The target was a DUF6966 domain-containing protein from an unclassified Arthrobacter.

Target sequence: MEILSPAAEVSALNIQQPVEEIRDEILSAAAAVRAAARLENDEWRSGVAARIEELFAGVTEAGDLRERAADCLGLYGGMGSFSDVGTELMSDAVSKLRVPLVRARAFEAE

Starting binder sequence: DSLPIKYIAEIEGNVLIVKTENGTIKIYDDDDYPFDEEAEAKIGDASVKSKRVEDNKYELDVKFKDPNLSKEEREDYLIALVILLAIAAKQ

Predicted starting complex, target first:
Amino acid sequence: MEILSPAAEVSALNIQQPVEEIRDEILSAAAAVRAAARLENDEWRSGVAARIEELFAGVTEAGDLRERAADCLGLYGGMGSFSDVGTELMSDAVSKLRVPLVRARAFEAE
Amino acid sequence: DSLPIKYIAEIEGNVLIVKTENGTIKIYDDDDYPFDEEAEAKIGDASVKSKRVEDNKYELDVKFKDPNLSKEEREDYLIALVILLAIAAKQ
């Protein structure tokens, strides 16, 4: 039975699997950027979102989570206009992607 | 106009969850996910009317004017419409 309960069940301390929880929030937020970008015909942001989805797919280790989030946040700053968008939909999606990336970058497993 | 499609959205804290033909979508917000008792939104040729049916459940009645949209395109519209509903609820 493949239910989402294993992570919740094992985590009696409830912090044991935050890597996958943060990863999943990143994937969800990237999917929202991709959706908005495709509807607005923004090929650049659609491609960035898809790359972020690829980077975080299957991440299970804290080191990988931190390193890939740092790479993504560098792209954020280096892209210049990624967060400078003209629609409320895209602005919301892009802003909400940055939140879990920052948490992932600052993640402390030890 | 294509036939309307109904979805059930469940809210668990800051997360909205919708089962679709392509799987389950989760959309996160900063606070408890903000939906009004009833609302509507539009983007392009797609629209949604939402109505609360239980404390944590909303019925989304989505209409797509373009009958040739792929399942992937419909999912993109659904995600966008749900975000627009949340944005409106915060105002």
């Amino acid at each position: 039975m493949e239910i989402l309960s294993p992570a919740a069940e094992v985590s009696a301390l409830n912090i044991q699997q935050p890597v996958e929880e943060i990863r999943d929030e990143i994937l969800s937020a990237a999917a929202a950027v991709r959706a908005a970008a495709r509807l607005e015909n923004d090929e650049w942001r659609s491609g960035v979102a898809a790359r972020i989805e690829e980077l975080f797919a299957g991440v299970t280790e804290a080191g990988d989570l931190r390193e890939r989030a740092a790479d993504c946040l560098g792209l954020y700053g280096g892209m210049g206009s990624f967060s400078d968008v003209g629609t409320e939909l895209m602005s919301d999606a892009v802003s909400k992607l940055r939140v879990p990336l920052v948490r992932a970058r600052a993640f402390e497993a030890e | 106009d294509s036939l309307p499609i109904k979805y059930i959205a469940e809210i668990e804290g800051n997360v909205l969850i919708v089962k679709t033909e392509n799987g389950t979508i989760k959309i996160y917000d900063d606070d408890d996910y903000p939906f009004d008792e009833e609302a509507e939104a539009k983007i392009g040729d797609a629209s949604v009317k939402s109505k609360r049916v239980e404390d944590n459940k909303y019925e989304l009645d989505v209409k797509f004017k373009d009958p040739n949209l792929s399942k992937e395109e419909r999912e993109d519209y659904l995600i966008a419409l749900v975000i627009l509903l949340a944005i409106a609820a915060k105002q």

All structures and binding outcomes described here were computed rather than measured.

## Trial 1

In silico, the D76V+Q91E variant's predicted affinity fell sharply relative to the starting design, which remained the working design. No reliable complex emerged. Binder helix residue D76 had formed a salt bridge with target R38 and touched A35 and L39, while loop residue Q91 had hydrogen-bonded to target E88. Valine could not keep the bridge, and glutamate may have repelled E88.

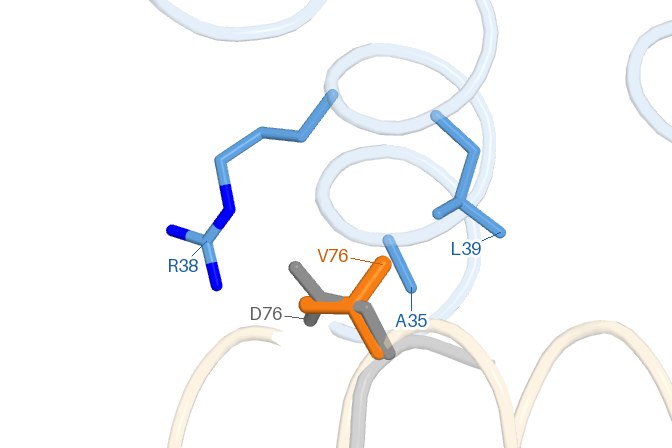
D76V overlaid on the earlier pose near target A35, R38 and L39, with the old side chain gray, the new one orange and target residues blue. These views use one predicted model apiece and draw its polar contacts as dashes; some don't hold up in repeat predictions, and the text doesn't count them.

## Trial 2

With I83H+I87Y, predicted binding dropped steeply, and the binder's placement became uncertain. On the binder's helix, I83 had rested against target L89 and D92, and I87 against E88 and D92. Rigid, more polar rings may have fitted poorly where the isoleucines had lain.

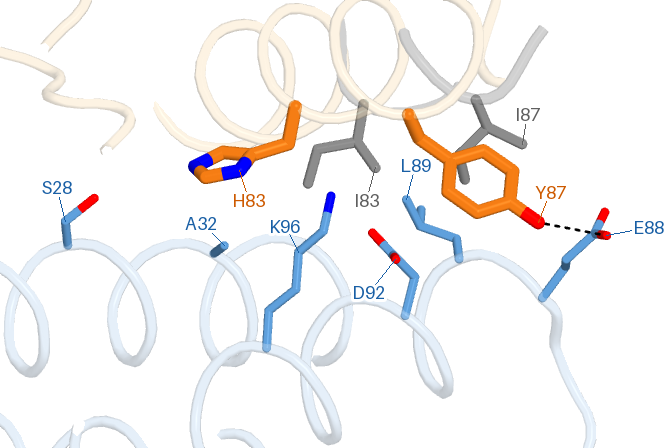
I83H and I87Y with target residues including E88, L89 and D92.

## Trial 3

For K42E+A86R, modelled binding improved greatly, and this variant became the working design. Binder strand position 42 had no stable contact before or after. In the helix, A86 had none either, but arginine reached a salt bridge with target D92 and lay against K96 despite their shared charge. Binder D30 also gained contact with K96. The new bridge was the likeliest explanation, although A86R was not tested alone.

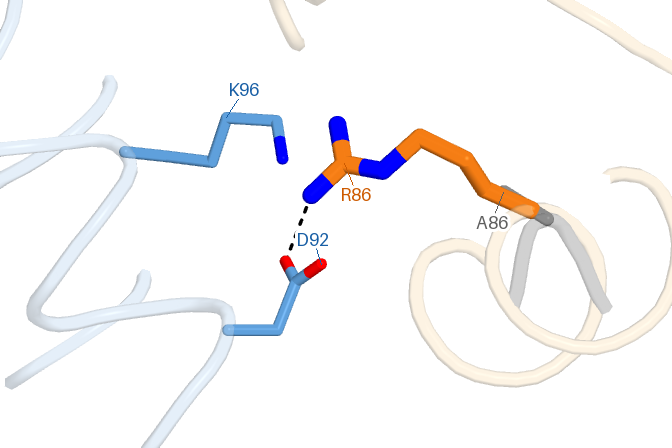
A86R with target D92 and K96.

## Trial 4

A80L+K90E was predicted to bind more loosely than the working design. Binder helix residue A80 had touched only target L89, whereas leucine also met A35, A36 and L39. K90E removed a positive charge near target K96 without forming a lasting contact. However, the binder lost its D29 salt bridge to K96, its I79 contact with A35 and its I87 contact with E88, suggesting that the bulkier leucine had unseated it.

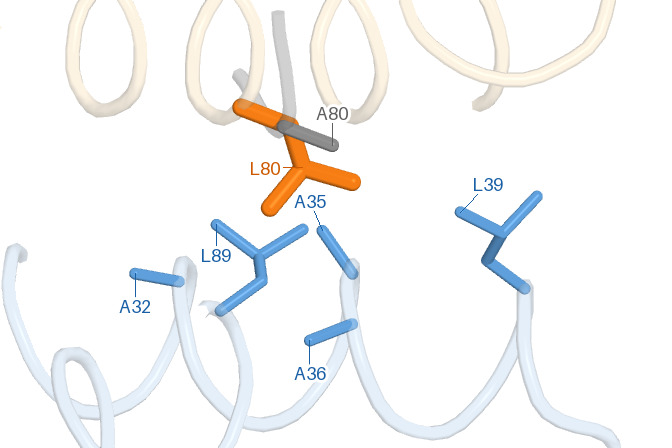
A80L among target A32, A35, A36, L39 and L89.

## Trial 5

The K26I+E72P+D76E variant, built from the working design, was predicted to be a much weaker binder and could not be placed reliably. Binder strand residue K26 had made a backbone hydrogen bond to target S28, which isoleucine could in principle retain. Proline may have distorted the helix where E72 had grazed target R38, and the longer E76 may have misaligned the bridge to that arginine.

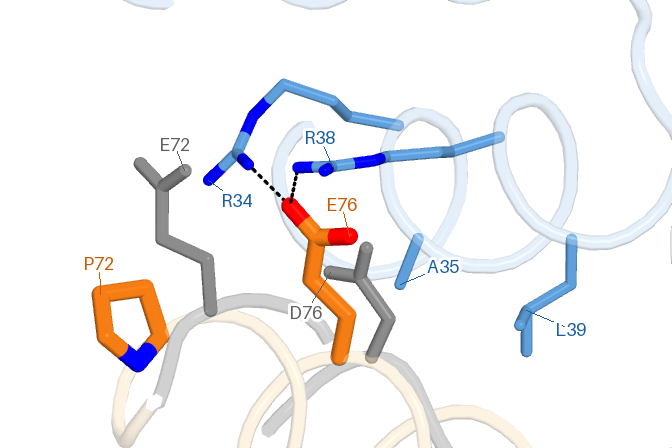
D76E and E72P near target R34, A35, R38 and L39.

## Trial 6

In silico, Y28E+A80I+Q91N lowered predicted affinity severely, leaving no well-defined complex. Binder strand residue Y28 had lain against target E25 and S28, so glutamate exchanged an aromatic surface for possible repulsion by E25. Isoleucine at 80 may have crowded target L89. Binder Q91 no longer had a stable contact in the working design.

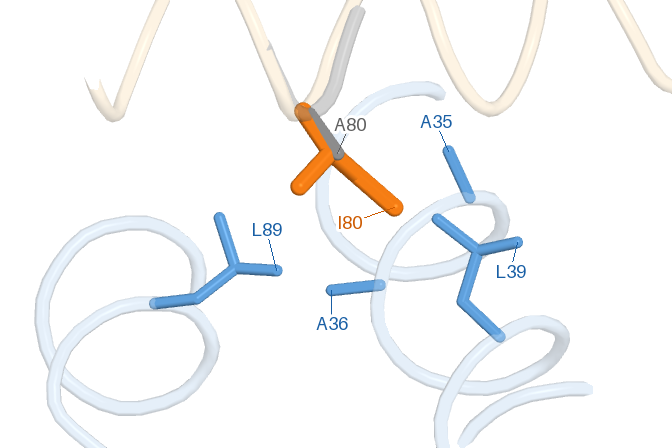
A80I overlaid on the earlier pose beside target A35, A36, L39 and L89.

## Trial 7

With D36K+K90R, predicted binding stayed about level, and the working design was kept. Binder loop position 36 made no persistent contact either way, and R90 lost the proximity of K90 to the like-charged target K96. Binder E72 gained a salt bridge to target R38 and Q91 a hydrogen bond to E88, without evident net benefit.

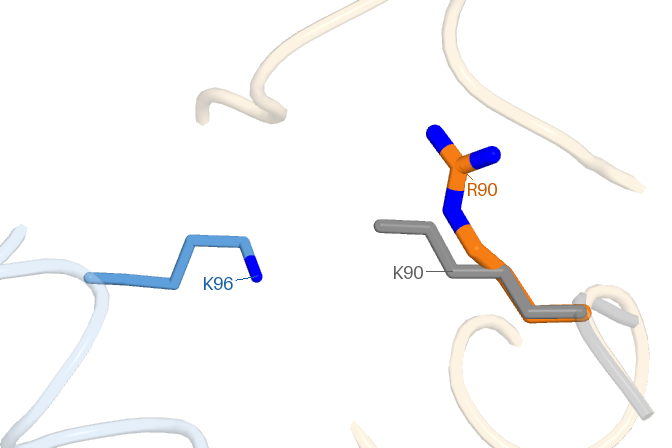
K90R with target K96.

## Trial 8

For D30E+D45N+K90R, modelled binding improved, and all three mutations entered the working design. Binder loop residue D30 had touched target K96, and the longer glutamate reached V99 as well. Neither loop residue N45 nor R90 made a stable contact. Because K90R had also appeared in the neutral trial 7, the added reach of E30 was a plausible, though unproven, cause.

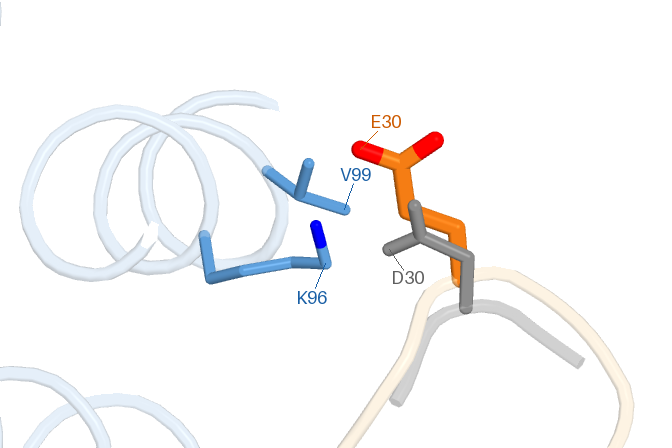
D30E with target K96 and V99.

## Trial 9

A41S+D76N was predicted to be looser than the working design. Binder strand position 41 remained without a stable contact. N76 still touched target A35 but lost L39 and the salt bridge to R38. Since asparagine resembles aspartate in size, this pointed to a role for the negative charge.

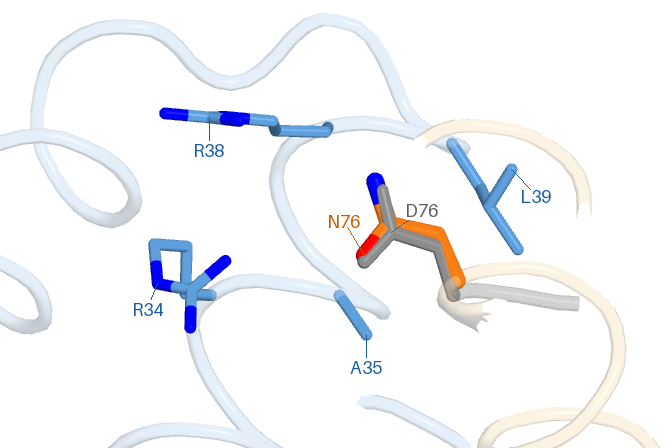
D76N near target R34, A35, R38 and L39.

## Trial 10

The K26R+A80L variant was computed to be far weaker toward the target than the working design. Binder R26 preserved the backbone bond to target S28, and L80 again met A35, A36, L39 and L89. Binder I43 gained contact with L39 and D76 a bridge to R34, but I79 parted from A35 and I83 from D92. The leucine seemed to add local contacts at the expense of the helix's overall fit.

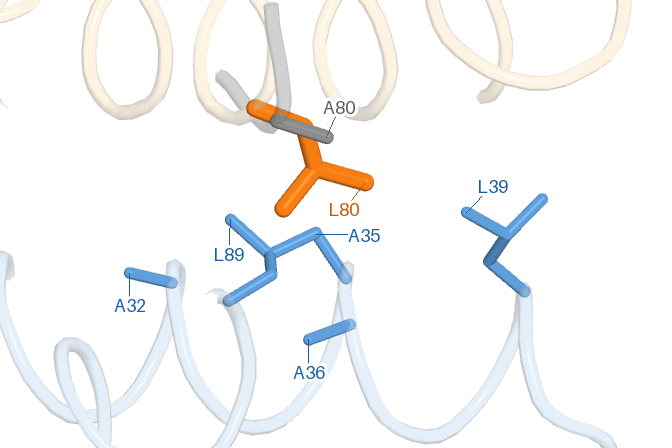
A80L with target A32, A35, A36, L39 and L89.

## Trial 11

In silico, the E72I+A80L variant's predicted affinity declined steeply. In the working design, binder E72 now formed a salt bridge with target R38, which isoleucine merely brushed. L80 reproduced its broader contacts, again with the gain at binder I43 and the losses at I79 and I83. This recurrence implicated bulk at 80, possibly compounded by the missing bridge.

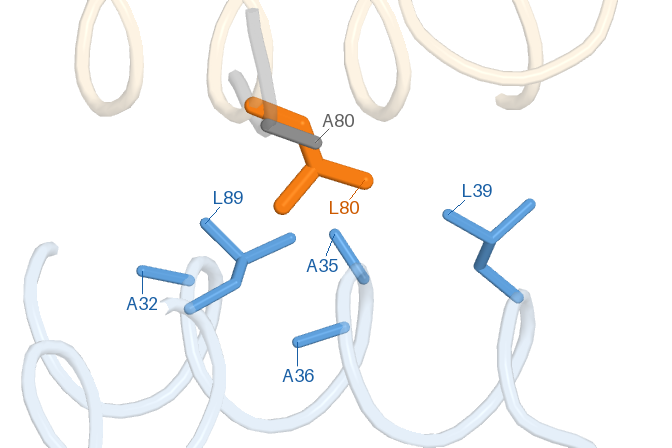
A80L beside target A32, A35, A36, L39 and L89.

## Trial 12

With K26N+Y28L+I87N, predicted binding went far down, and no dependable arrangement was found. Leucine lacked the flat ring that binder Y28 had presented to target E25 and S28, and asparagine offered less nonpolar surface than I87 to E88 and D92. Any effect of K26N on the backbone bond to S28 was unresolved.

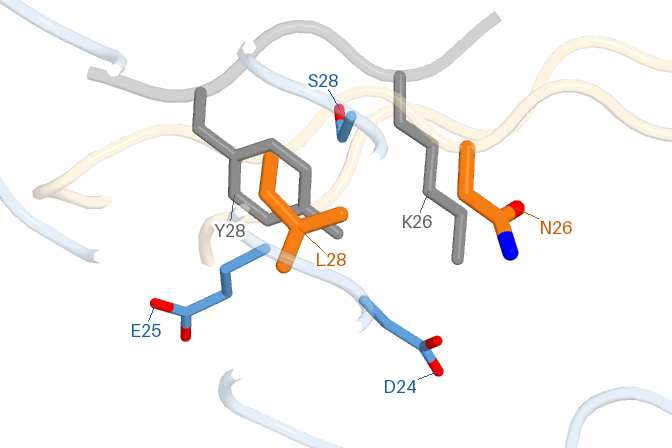
Y28L and K26N near target D24, E25 and S28.

## Trial 13

For E54G+Y77F+R86K, modelled binding worsened greatly, with the complex left uncertain. Binder E54 had no stable target contact, but glycine may have destabilized its strand. Helix residue Y77, which had touched target L39, lost its hydroxyl. Lysine at 86 kept the charge but lacked arginine's reach and forked hydrogen-bonding group for engaging target D92.

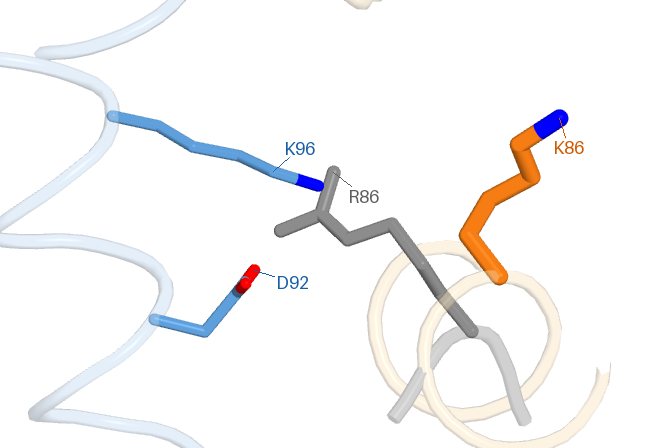
R86K with target D92 and K96.

## Trial 14

D29Q+I43A was predicted to be much looser than the working design and gave no trustworthy placement. Neutral glutamine could not maintain the salt bridge from binder loop residue D29 to target K96. Strand residue I43 had only skimmed target L39 and L89, but shortening it may have removed support within the binder.

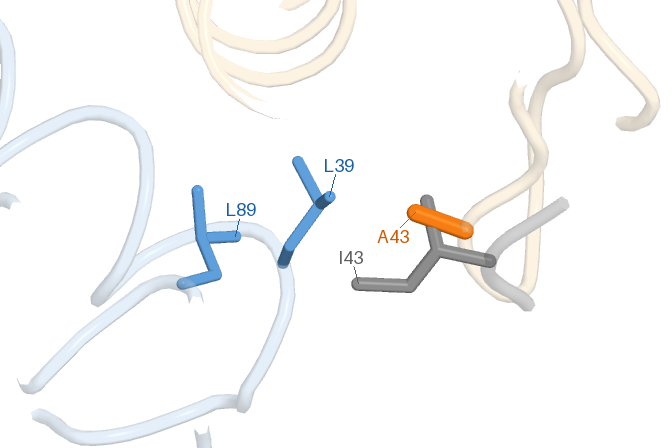
I43A near target L39 and L89.

## Trial 15

The E10K+E72K+R86K variant was predicted to be a far weaker binder, and its position on the target was unresolved. Binder strand residue E10 had no lasting contact. E72K put a positive charge where glutamate had paired with target R38, while R86K again altered the partner of D92. Either could have contributed.

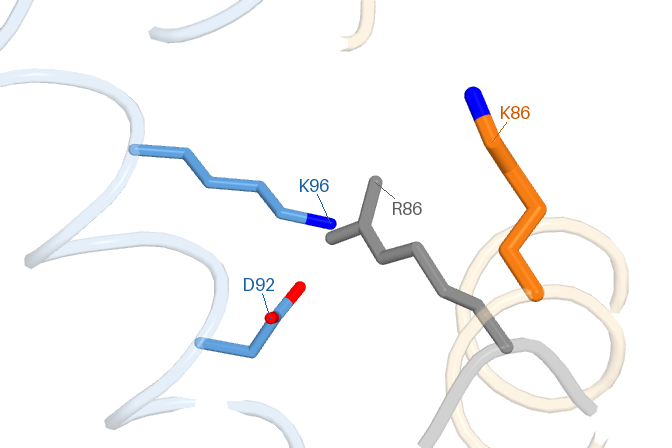
R86K beside target D92 and K96.

## Trial 16

In silico, I27V+E30D+E72Q reduced predicted affinity. Binder strand position 27 lost its light touch on target S28, and the neighboring K26 backbone bond disappeared. D30 formed a salt bridge with target K96 but no longer reached V99. Q72 only grazed R34 and R38, having lost its bridge. Together, these losses apparently outweighed the new ion pair.

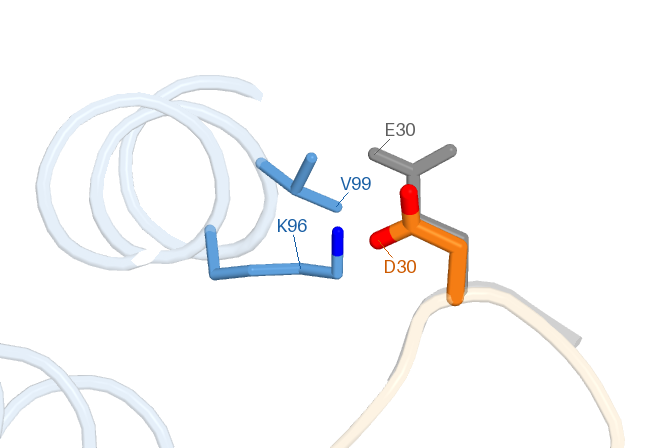
E30D with target K96 and V99.

## Trial 17

With Y28Q+I87N, predicted binding fell sharply, and no reliable complex was obtained. Polar amides replaced the binder's ring against target E25 and S28 and its hydrocarbon against E88 and D92. As in trial 12, the two positions changed together, so their effects could not be separated.

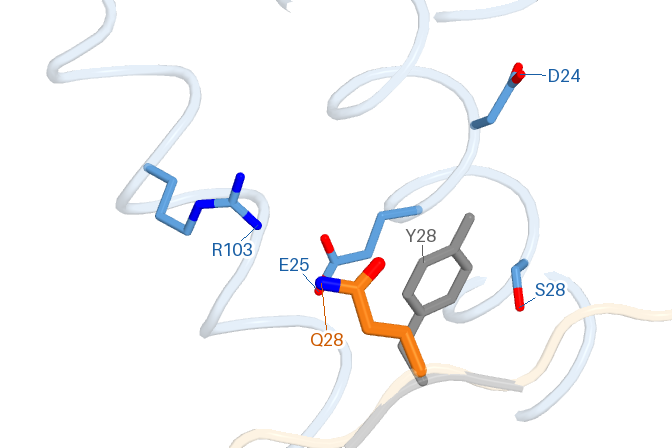
Y28Q overlaid on the earlier pose near target D24, E25, S28 and R103.

## Final design and target preferences

The best design came from trial 8 and carried D30E+K42E+D45N+A86R+K90R. It had a confidently modelled interface and was predicted to bind far better than the starting design.

Final binder sequence: DSLPIKYIAEIEGNVLIVKTENGTIKIYDEDDYPFDEEAEAEIGNASVKSKRVEDNKYELDVKFKDPNLSKEEREDYLIALVILLRIAARQ

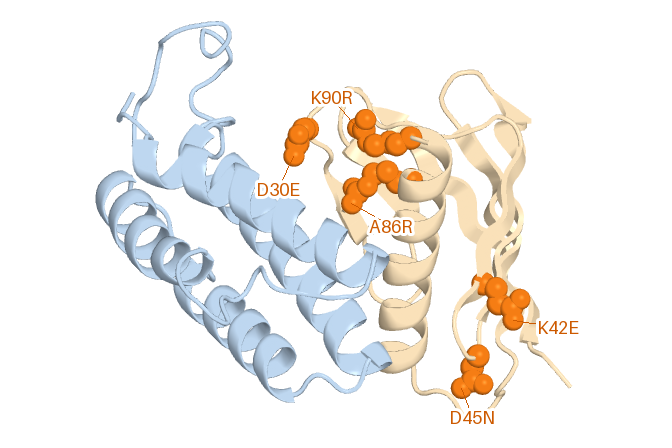
The final complex, with the target pale blue, the binder pale orange and side chains differing from the start as orange spheres.

The predictions favored a binder helix lying against the target's helices, with a nonpolar center and complementary charges on either side. At the center, binder Y77 met target L39, I79 met A32 and A35, A80 and I83 met L89, and I87 lay along E88 and D92. On one side, acidic binder residues E72 and D76 paired with target R38. On the other, R86 paired with target D92, D29 paired with K96, and E30 extended to V99. A binder strand added the K26 backbone bond to target S28 and the Y28 ring against E25 and S28.

The predictions disfavored variants with larger residues at binder position 80, lost acidic groups at 29, 72 or 76, lysine at 86, nonaromatic residues at 28, or more polar residues at 83 and 87. Because every trial combined mutations, these preferences were inferences. The most consistent was to keep position 80 small, since leucine there repeatedly gained contacts while predicted binding declined.